# A nanobody against a Parabacteroides glycosyl hydrolase family 28-related protein

The surface this nanobody covers is a compact patch of helix, strand and loop, where aromatic side chains lie among acidic and basic ones. It belongs to a glycosyl hydrolase family 28-related protein from Parabacteroides distasonis, and the sequence shown may be just one domain. Every structure and binding outcome here is computed rather than measured.

Target sequence: MKMIDVSKVRVFRGSLFVLLMLFMRIGWASNDDSTYNIVDFGAKGDGITDNTQFINRTIEACSLRGGGTVIIPEGTFLTGSILLKSKVNLFLESNAVVKGINNLEKYRSISDLNQDEAYYKVKPRNWNKALLLGDQVEGVSITGEGVIDGAHIQDKKGEEGMRGPHILSFVEIERD

Starting nanobody, 112 residues: EVQLVESGGGLVQAGGSLRLSCVASGITISDRIMAWYRQPPGNERDWVATIIDKGTYYADSVKGRFTVSRDNAKNTLYLQMNSLEPEDTATYYCWDAPSKIWGQGTLVTVSS

Computed backbone of the complex, before any changes:
């Protein structure tokens, strides 16, 4: 069963408030020896540095070790699409803010990441650009007391939210 | 008690090389996430490099010039710094992520 666990994390999206009601199950966090702080991989919580590569490299490193907890510490971490991985729990400490970059070009969709047509014989196409992407992942949780603050993107008429990315886009693992 | 002691800092001409050492006690450094940070004069502490058992990661400003490594038999973390530039002038700190302990730092000054 595919699980995403979101608890105590407050999620806001730009001028459109999209509350994603994730179907949550309690996931196991790995032991404390499997903790990966994004700052130790180059991230800066200064509200201006693009942390996309640093957050994603931390998640990838955690995943390659069999999973664990990626910590977003106190600070404001500007980012584009975050690629979630199986068995990786994203933990937002108090006063941690994951803030979406206000430029849609900084975001990806699951279909942007999958160019193999064989994939689409059994999976739907998904062109939704999103801050958090999950492509056939399981055992993922997003926890802690931090904030996920989505992008605020305006068009030429100054209307936000008409063009913003989704907070979460997800492709489930097919069951037998 | 976990202790980290850095050494190997000093004054060096631009283009030169230094190797920093961080001797650990109270922990065994193998398989741990450990890092080097630096604090330039009058600035905040900046991440430099991280080593884990299956990889190394570098700040863009030092990539290709600096190499992090460790010698498990000597319980020592190294930072090899080549092609040093005046902008590399800083106090360099060893960091052990699991224990959240810093070393006392070693000063590197790169003259033009």
């Amino acid at each position: 069963m595919k699980m995403i666990d979101v608890s105590k994390v407050r999620v806001f999206r730009g001028s459109l408030f999209v509350l994603l009601m994730l179907f949550m199950r309690i996931g196991w966090a790995s032991n404390d020896d499997s903790t990966y702080n994004i700052v130790d991989f180059g991230a800066k919580g200064d509200g201006i540095t693009d942390n996309t590569q640093f957050i994603n490299r931390t998640i990838e490193a955690c995943s390659l070790r069999g999973g664990g907890t990626v910590i977003i510490p106190e600070g404001t971490f500007l980012t584009g699409s975050i690629l979630l991985k199986s068995k990786v729990n994203l933990f937002l400490e108090s006063n941690a803010v994951v803030k979406g970059i206000n430029n849609l070009e900084k975001y990806r969709s699951i279909s942007d990441l999958n160019q193999d047509e064989a994939y689409y014989k059994v999976k739907p196409r998904n062109w939704n650009k999103a801050l958090l992407l999950g492509d056939q992942v399981e055992g993922v949780s997003i926890t802690g007391e931090g904030v996920i603050d989505g992008a605020h993107i305006q068009d030429k008429k100054g209307e936000e939210g008409m063009r913003g990315p989704h907070i979460l886009s997800f492709v489930e693992i097919e069951r037998d | 008690e976990v202790q980290l002691v850095e050494s190997g800092g000093g004054l060096v001409q631009a283009g030169g090389s230094l190797r920093l050492s961080c001797v650990a006690s109270g922990i065994t450094i193998s398989d741990r996430i450990m890092a080097w940070y630096r604090q330039p004069p009058g600035n905040e502490r900046d991440w430099v490099a991280t080593i884990i058992d299956k990889g190394t990661y570098y700040a863009d400003s030092v990539k290709g010039r600096f190499t992090v490594s460790r010698d498990n038999a000597k319980n020592t973390l190294y930072l090899q710094m080549n092609s040093l530039e005046p902008e590399d002038t800083a106090t360099y700190y060893c960091w052990d992520a699991p224990s959240k302990i810093w070393g006392q730092g070693t000063l590197v000054t790169v003259s033009s």

Numbering runs sequentially along each chain and follows no antibody scheme. In the starting model, the binder's Tyr37, Trp47, Thr50 and Trp95 all hydrogen-bond to the target's Asp40, while its CDR2 loop lies against the target's Phe41, Arg57 and Arg65. Each round mutates the binder and compares the variant with the reference, the best design so far.

## The CDR2 face and its neighbours

Round 1 combines Ile33Val, Thr50Ser, Ile52Leu and Asp53Asn. In the reference, Ile33 rests on the target's Tyr36, Thr50 hydrogen-bonds to the backbone of its Asp40, and Ile52 and Asp53 lie against its Arg65, the aspartate forming a salt bridge. The variant is predicted to bind far worse, and no reliable pose emerges. Each mutation looks conservative, but together they reshape three side chains and remove a charge partner. Their separate costs are unknown.

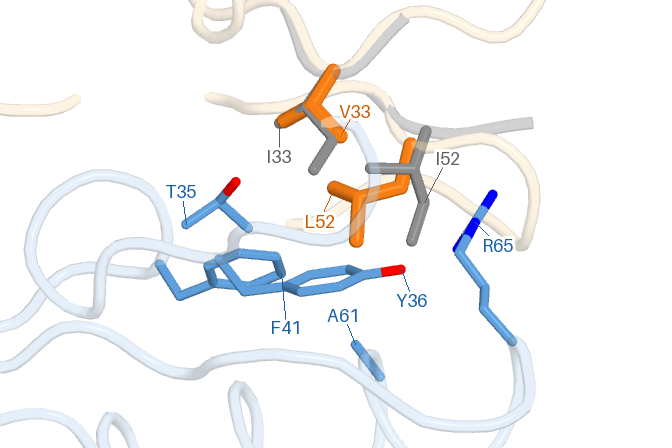
Ile52Leu and Ile33Val near the target's Tyr36, Phe41 and Arg65, with the variant laid onto the earlier pose and old side chains in gray, new ones in orange and target residues in blue. Dashes in these pictures mark polar contacts in a single prediction; a bond that most other predictions lack is treated as absent in the text.

Round 2 makes Ile52Tyr, Asp53Asn, Tyr57His and Tyr58Phe. Besides the two residues on the target's Arg65, this replaces Tyr57, which packs against the target's Phe41 and Arg57, and Tyr58, which only grazes that arginine. The set is predicted to destabilize the complex severely, leaving its geometry uncertain. Crowding at position 52, the neutralized aspartate and the smaller ring at 57 are all possible causes.

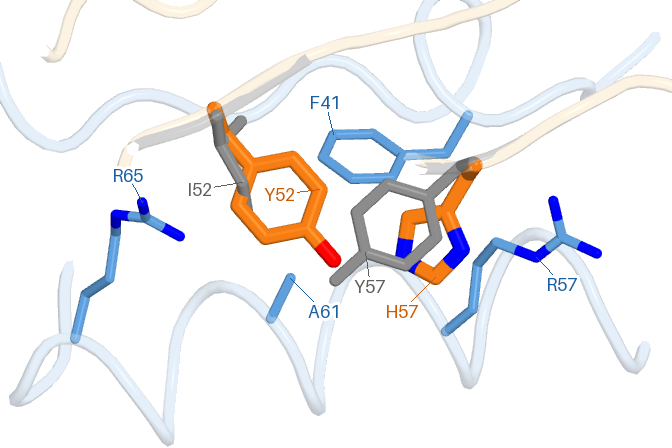
Tyr57His and Ile52Tyr, superimposed on the earlier pose, beside the target's Phe41, Arg57 and Arg65.

In round 3, Tyr57Arg alone replaces the ring that lies on the target's Phe41 and Arg57. Predicted binding is far worse, with no dependable placement of the nanobody. A tyrosine offers a flat face to both an aromatic ring and an arginine side chain. The mutation probably gives up that packing while bringing two positive charges together.

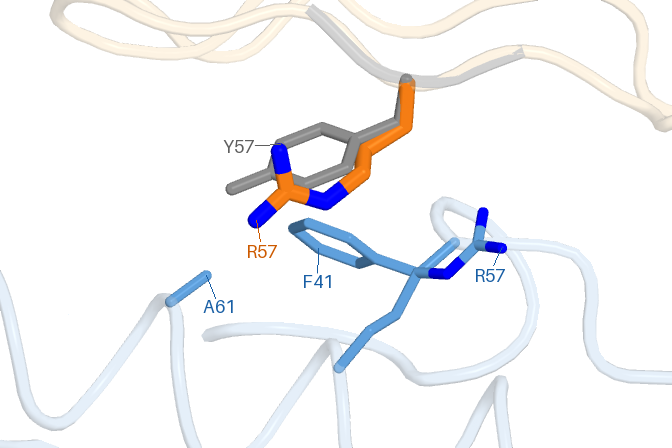
Tyr57Arg, laid onto the earlier pose, with the target's Phe41, Arg57 and Ala61.

## The margins of CDR1 and CDR2

Round 4 introduces Arg32Lys in CDR1, where the binder's arginine has no consistent contact with the target. This variant is predicted to bind far worse. Yet the lysine forms a salt bridge with the target's Asp33, and the binder's Thr50 and Ile52 gain packing on the target's Phe41 and Ala61, respectively. These contacts do not explain the loss, a reminder that added interactions need not improve a design.

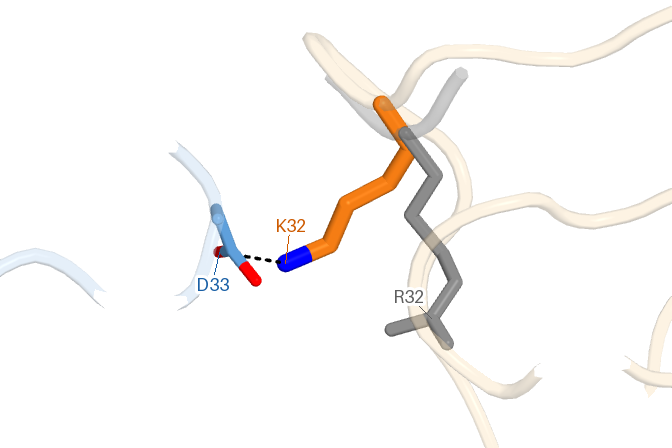
Arg32Lys and the target's Asp33.

Round 5 enlarges an aromatic side chain with Tyr58Trp. The original tyrosine makes only glancing contact with the target's Arg57. The mutation is predicted to destabilize the complex greatly, and the model settles on no clear pose. So small a contact hardly accounts for this, although the bulkier indole might disturb the neighbouring part of CDR2.

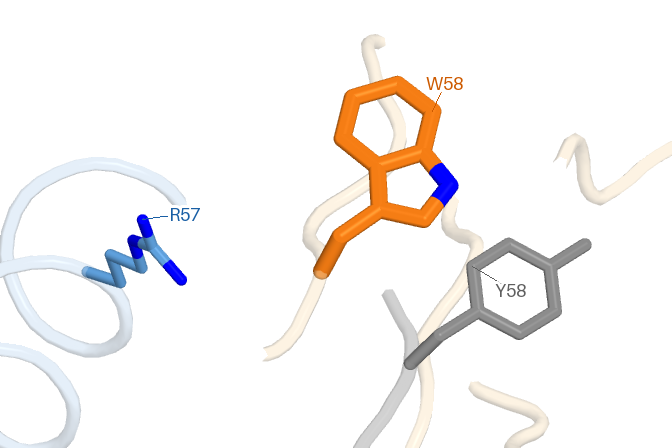
Tyr58Trp next to the target's Arg57.

## Around the target's arginines

Round 6 consists of Asp53Tyr, replacing the residue that both packs against the target's Arg65 and pairs with its charge. The nanobody is predicted to bind far worse and cannot be positioned with confidence. Tyrosine can stack on arginine, but here that apparently does not replace a short, negatively charged partner. Either the lost charge or the added bulk could be responsible.

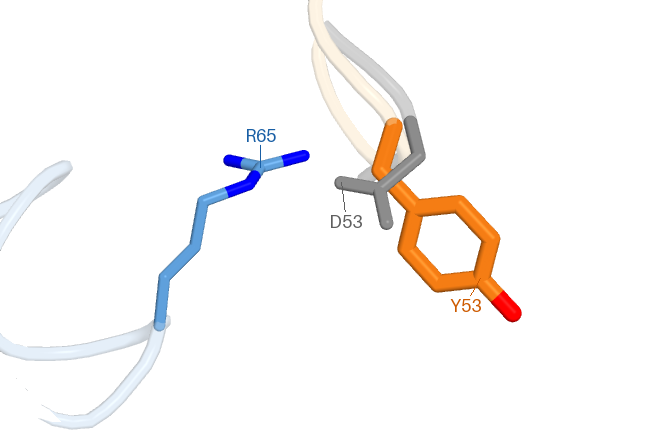
Asp53Tyr, superimposed on the earlier pose, with the target's Arg65.

Round 7 brings together Thr50Ile, Asp53Ser, Tyr57Arg and Ala97Leu. The old residues supply, in order, a hydrogen bond to the target's Asp40 backbone, the salt bridge to its Arg65, packing on its Phe41 and Arg57, and a faint touch on Asp40. Again the prediction is for far worse binding, without a trustworthy pose. Tyr57Arg is already very costly alone, so little can be learned about the other three.

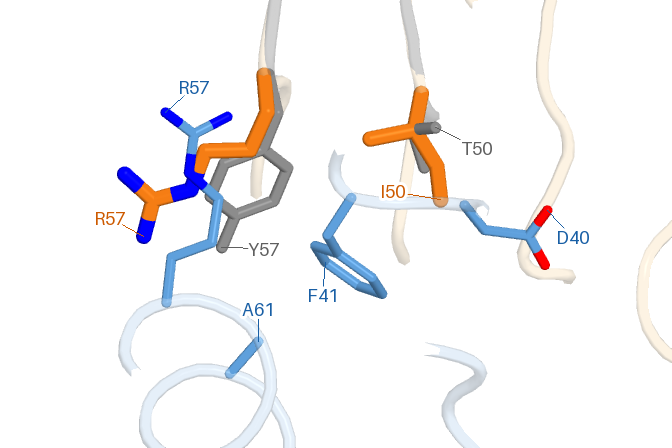
Tyr57Arg and Thr50Ile, laid onto the earlier pose, near the target's Asp40, Phe41 and Arg57.

Round 8 applies Ile33Asp, Ile52Arg, Asp53Pro and Tyr57Asn, replacing side chains that pack on the target's Tyr36, Phe41, Arg57 and Arg65, including the salt-bridging aspartate. Together they are predicted to destabilize the complex severely, and no convincing arrangement is found. Plausibly, too much nonpolar surface becomes polar, while the target's Arg65 acquires a positive neighbour and loses a negative one.

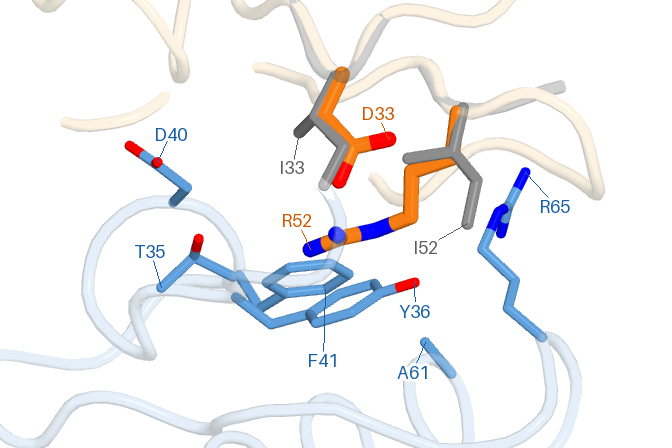
Ile52Arg and Ile33Asp, superimposed on the earlier pose, among the target's Tyr36, Asp40, Phe41 and Arg65.

## The CDR1 loop

Round 9 removes a side chain with Asp31Gly. The binder's aspartate has no lasting contact with the target. The variant is predicted to bind better and becomes the reference. Gly31 makes a backbone hydrogen bond to the target's Arg65. Glycine allows backbone angles that other residues disfavor, which may let the loop turn toward this partner.

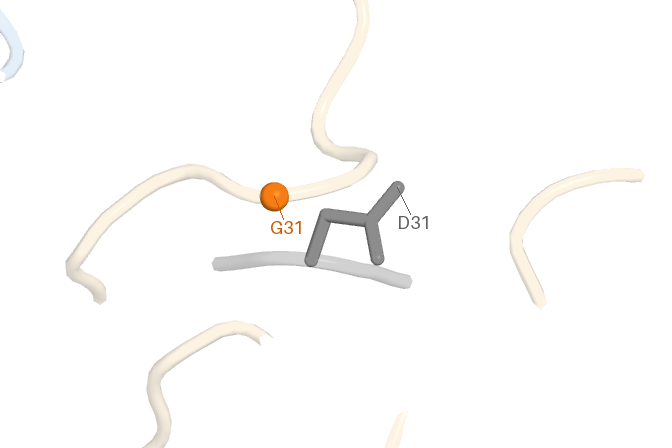
Asp31Gly, with no target residue close enough to be drawn.

Round 10 makes Arg32Lys on the Gly31 background, where the binder's arginine just brushes the target's Asp33. The mutation is predicted to destabilize the complex, and the reference stands. Lysine again forms a salt bridge with that aspartate, so the contacts again leave the outcome unexplained. An exposed ion pair may gain little over hydration by water, though that alone would not account for a loss.

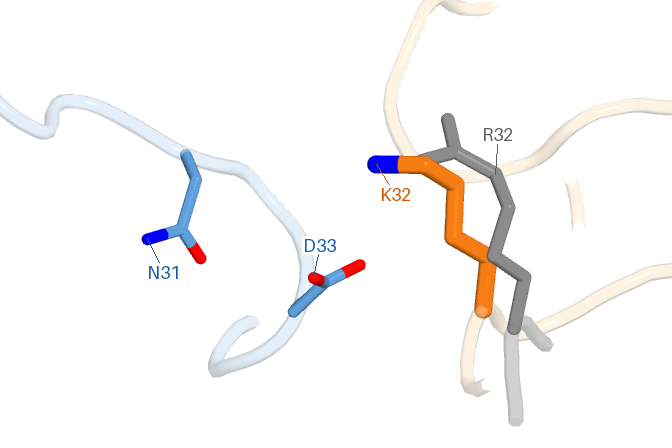
Arg32Lys beside the target's Asn31 and Asp33.

Round 11 combines Gly31Gln, Ile33Tyr, Thr50Lys and Asp53Trp. In the reference, Gly31 and Asp53 engage the target's Arg65, Ile33 packs on its Tyr36, and Thr50 bonds to its Asp40 backbone. Far worse binding is predicted, and the pose is unresolved. All four replacements are larger, so crowding is a reasonable guess, compounded by the missing salt bridge.

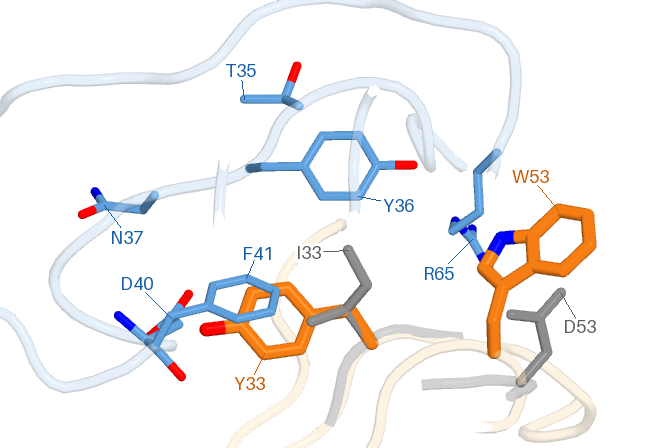
Ile33Tyr and Asp53Trp, laid onto the earlier pose, with the target's Tyr36, Asp40, Phe41 and Arg65.

Round 12 exchanges one isomer for another with Ile33Leu, at the residue resting on the target's Tyr36. This is predicted to stabilize the complex, and the new reference carries both Gly31 and Leu33. The leucine packs against the target's Asp40 and Phe41, while the binder's Ile52 takes up contact with Tyr36. Leucine branches one carbon farther from the backbone, which probably helps it reach the centre of the patch.

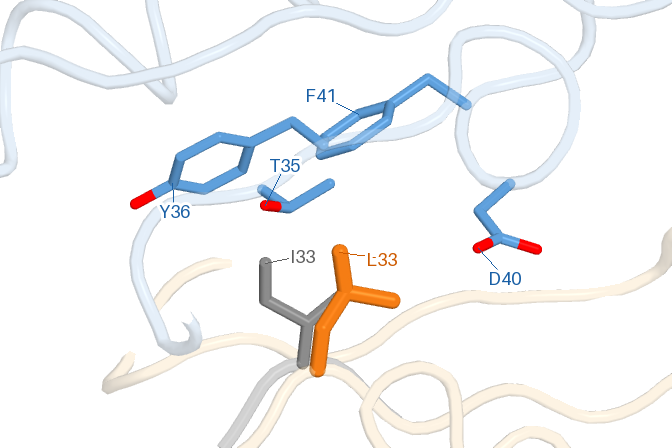
Ile33Leu among the target's Thr35, Tyr36, Asp40 and Phe41.

## The loops surrounding the central patch

Round 13 makes Thr28Asn, Arg32Lys, Met34Leu and Ile52Val. Of the old residues, only Ile52 touches the target consistently, at Tyr36 and Arg65. Predicted binding is essentially unchanged, so the reference is kept. Lys32 pairs with the target's Asp33, while Asn28 and Leu34 make no stable contact. Val52 keeps Arg65 and trades Tyr36 for Phe41, and the binder's Asp53 regains packing on Arg65. Small gains and losses may be cancelling.

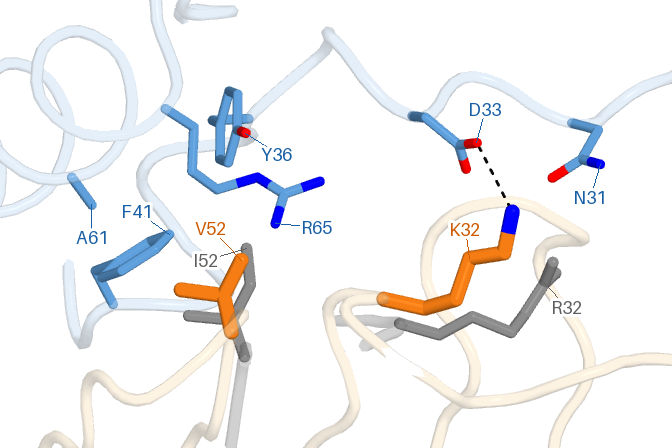
Ile52Val and Arg32Lys with the target's Asp33, Tyr36, Phe41 and Arg65.

Round 14 joins Arg32Lys and Ile52Val with Gly55Leu and Ser99Arg. Here too, Ile52, on the target's Tyr36 and Arg65, is the only replaced residue in regular contact. The variant is predicted to bind better, and all four mutations enter the reference. Lys32 packs against and salt-bridges to the target's Asp33, Val52 stays on its Arg65, Leu55 covers its Ala61, and Arg99 grazes its Ser30. Leucine on a small nonpolar helix residue is an appealing explanation, but no variant isolates it, and this round also differs from round 13 at positions 28, 34 and 99.

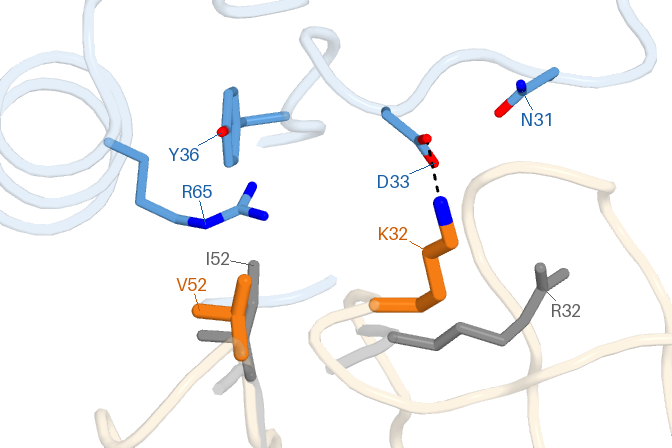
Ile52Val and Arg32Lys near the target's Asn31, Asp33, Tyr36 and Arg65.

Round 15 introduces Leu33Thr, replacing the side chain that packs on the target's Asp40 and Phe41. The variant is predicted to bind worse and is not kept. Threonine makes only slight contact with the target's Tyr36. The binder's Thr50 and Val52 pick up packing on Phe41, but its Pro98 loses a backbone hydrogen bond with the target's Asp32. As in round 12, a side chain branched close to the backbone seems less able than leucine to fill this space.

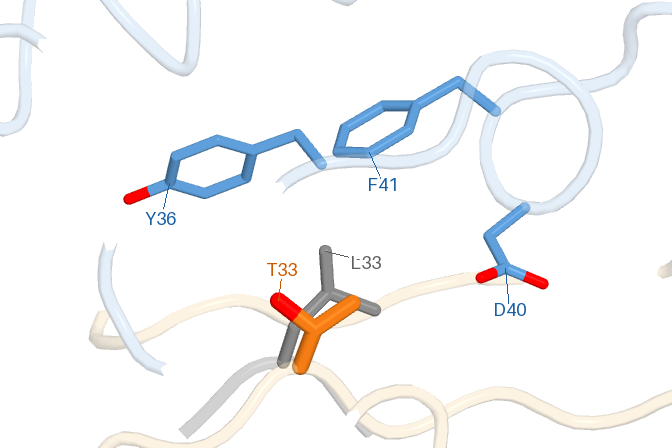
Leu33Thr with the target's Tyr36, Asp40 and Phe41.

## The whole interface

The best design overall comes from round 14 and carries Asp31Gly, Arg32Lys, Ile33Leu, Ile52Val, Gly55Leu and Ser99Arg. It is predicted to bind far better than the starting nanobody, and its interface is modelled with confidence.

Final sequence: EVQLVESGGGLVQAGGSLRLSCVASGITISGKLMAWYRQPPGNERDWVATIVDKLTYYADSVKGRFTVSRDNAKNTLYLQMNSLEPEDTATYYCWDAPRKIWGQGTLVTVSS

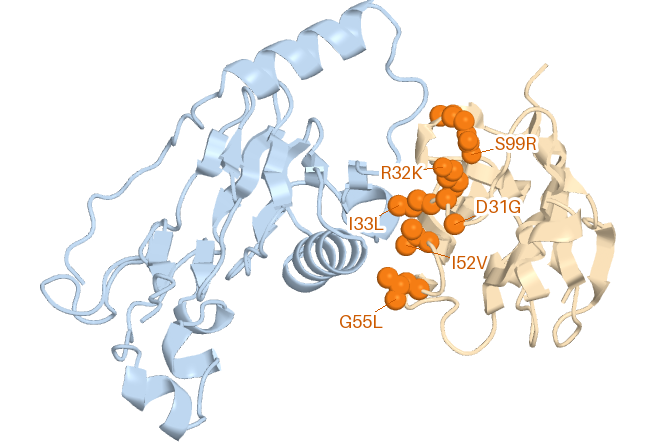
The final complex, with the target in pale blue, the binder in pale orange and the side chains that differ from the start as orange spheres.

The predictions favor a binder that surrounds the target's Asp40 with hydrogen-bond donors, here Tyr37, Trp47, Thr50 and Trp95, although none is mutated alone. Beside them, the target's Phe41 is well served by leucine at binder position 33 and by tyrosine at 57, which also covers the target's Arg57. For the target's Arg65, the favored partners are aspartate at 53, a modest aliphatic side chain at 52 and the backbone of glycine at 31.

Support is less direct at the rim. The binder's Leu55 on the target's Ala61 and its Lys32 on the target's Asp33 succeed only within a combination, and the lysine alone lowers predicted binding on both backgrounds tried. The binder's Pro98 and Lys100 also hold the target's Asp32, through a backbone hydrogen bond and a salt bridge, but neither is varied.

The predictions argue against arginine at binder position 57, tryptophan at 58, threonine at 33 and tyrosine at 53. Every variant that gives up Asp53 or Tyr57 is predicted to bind far worse, so both are best retained.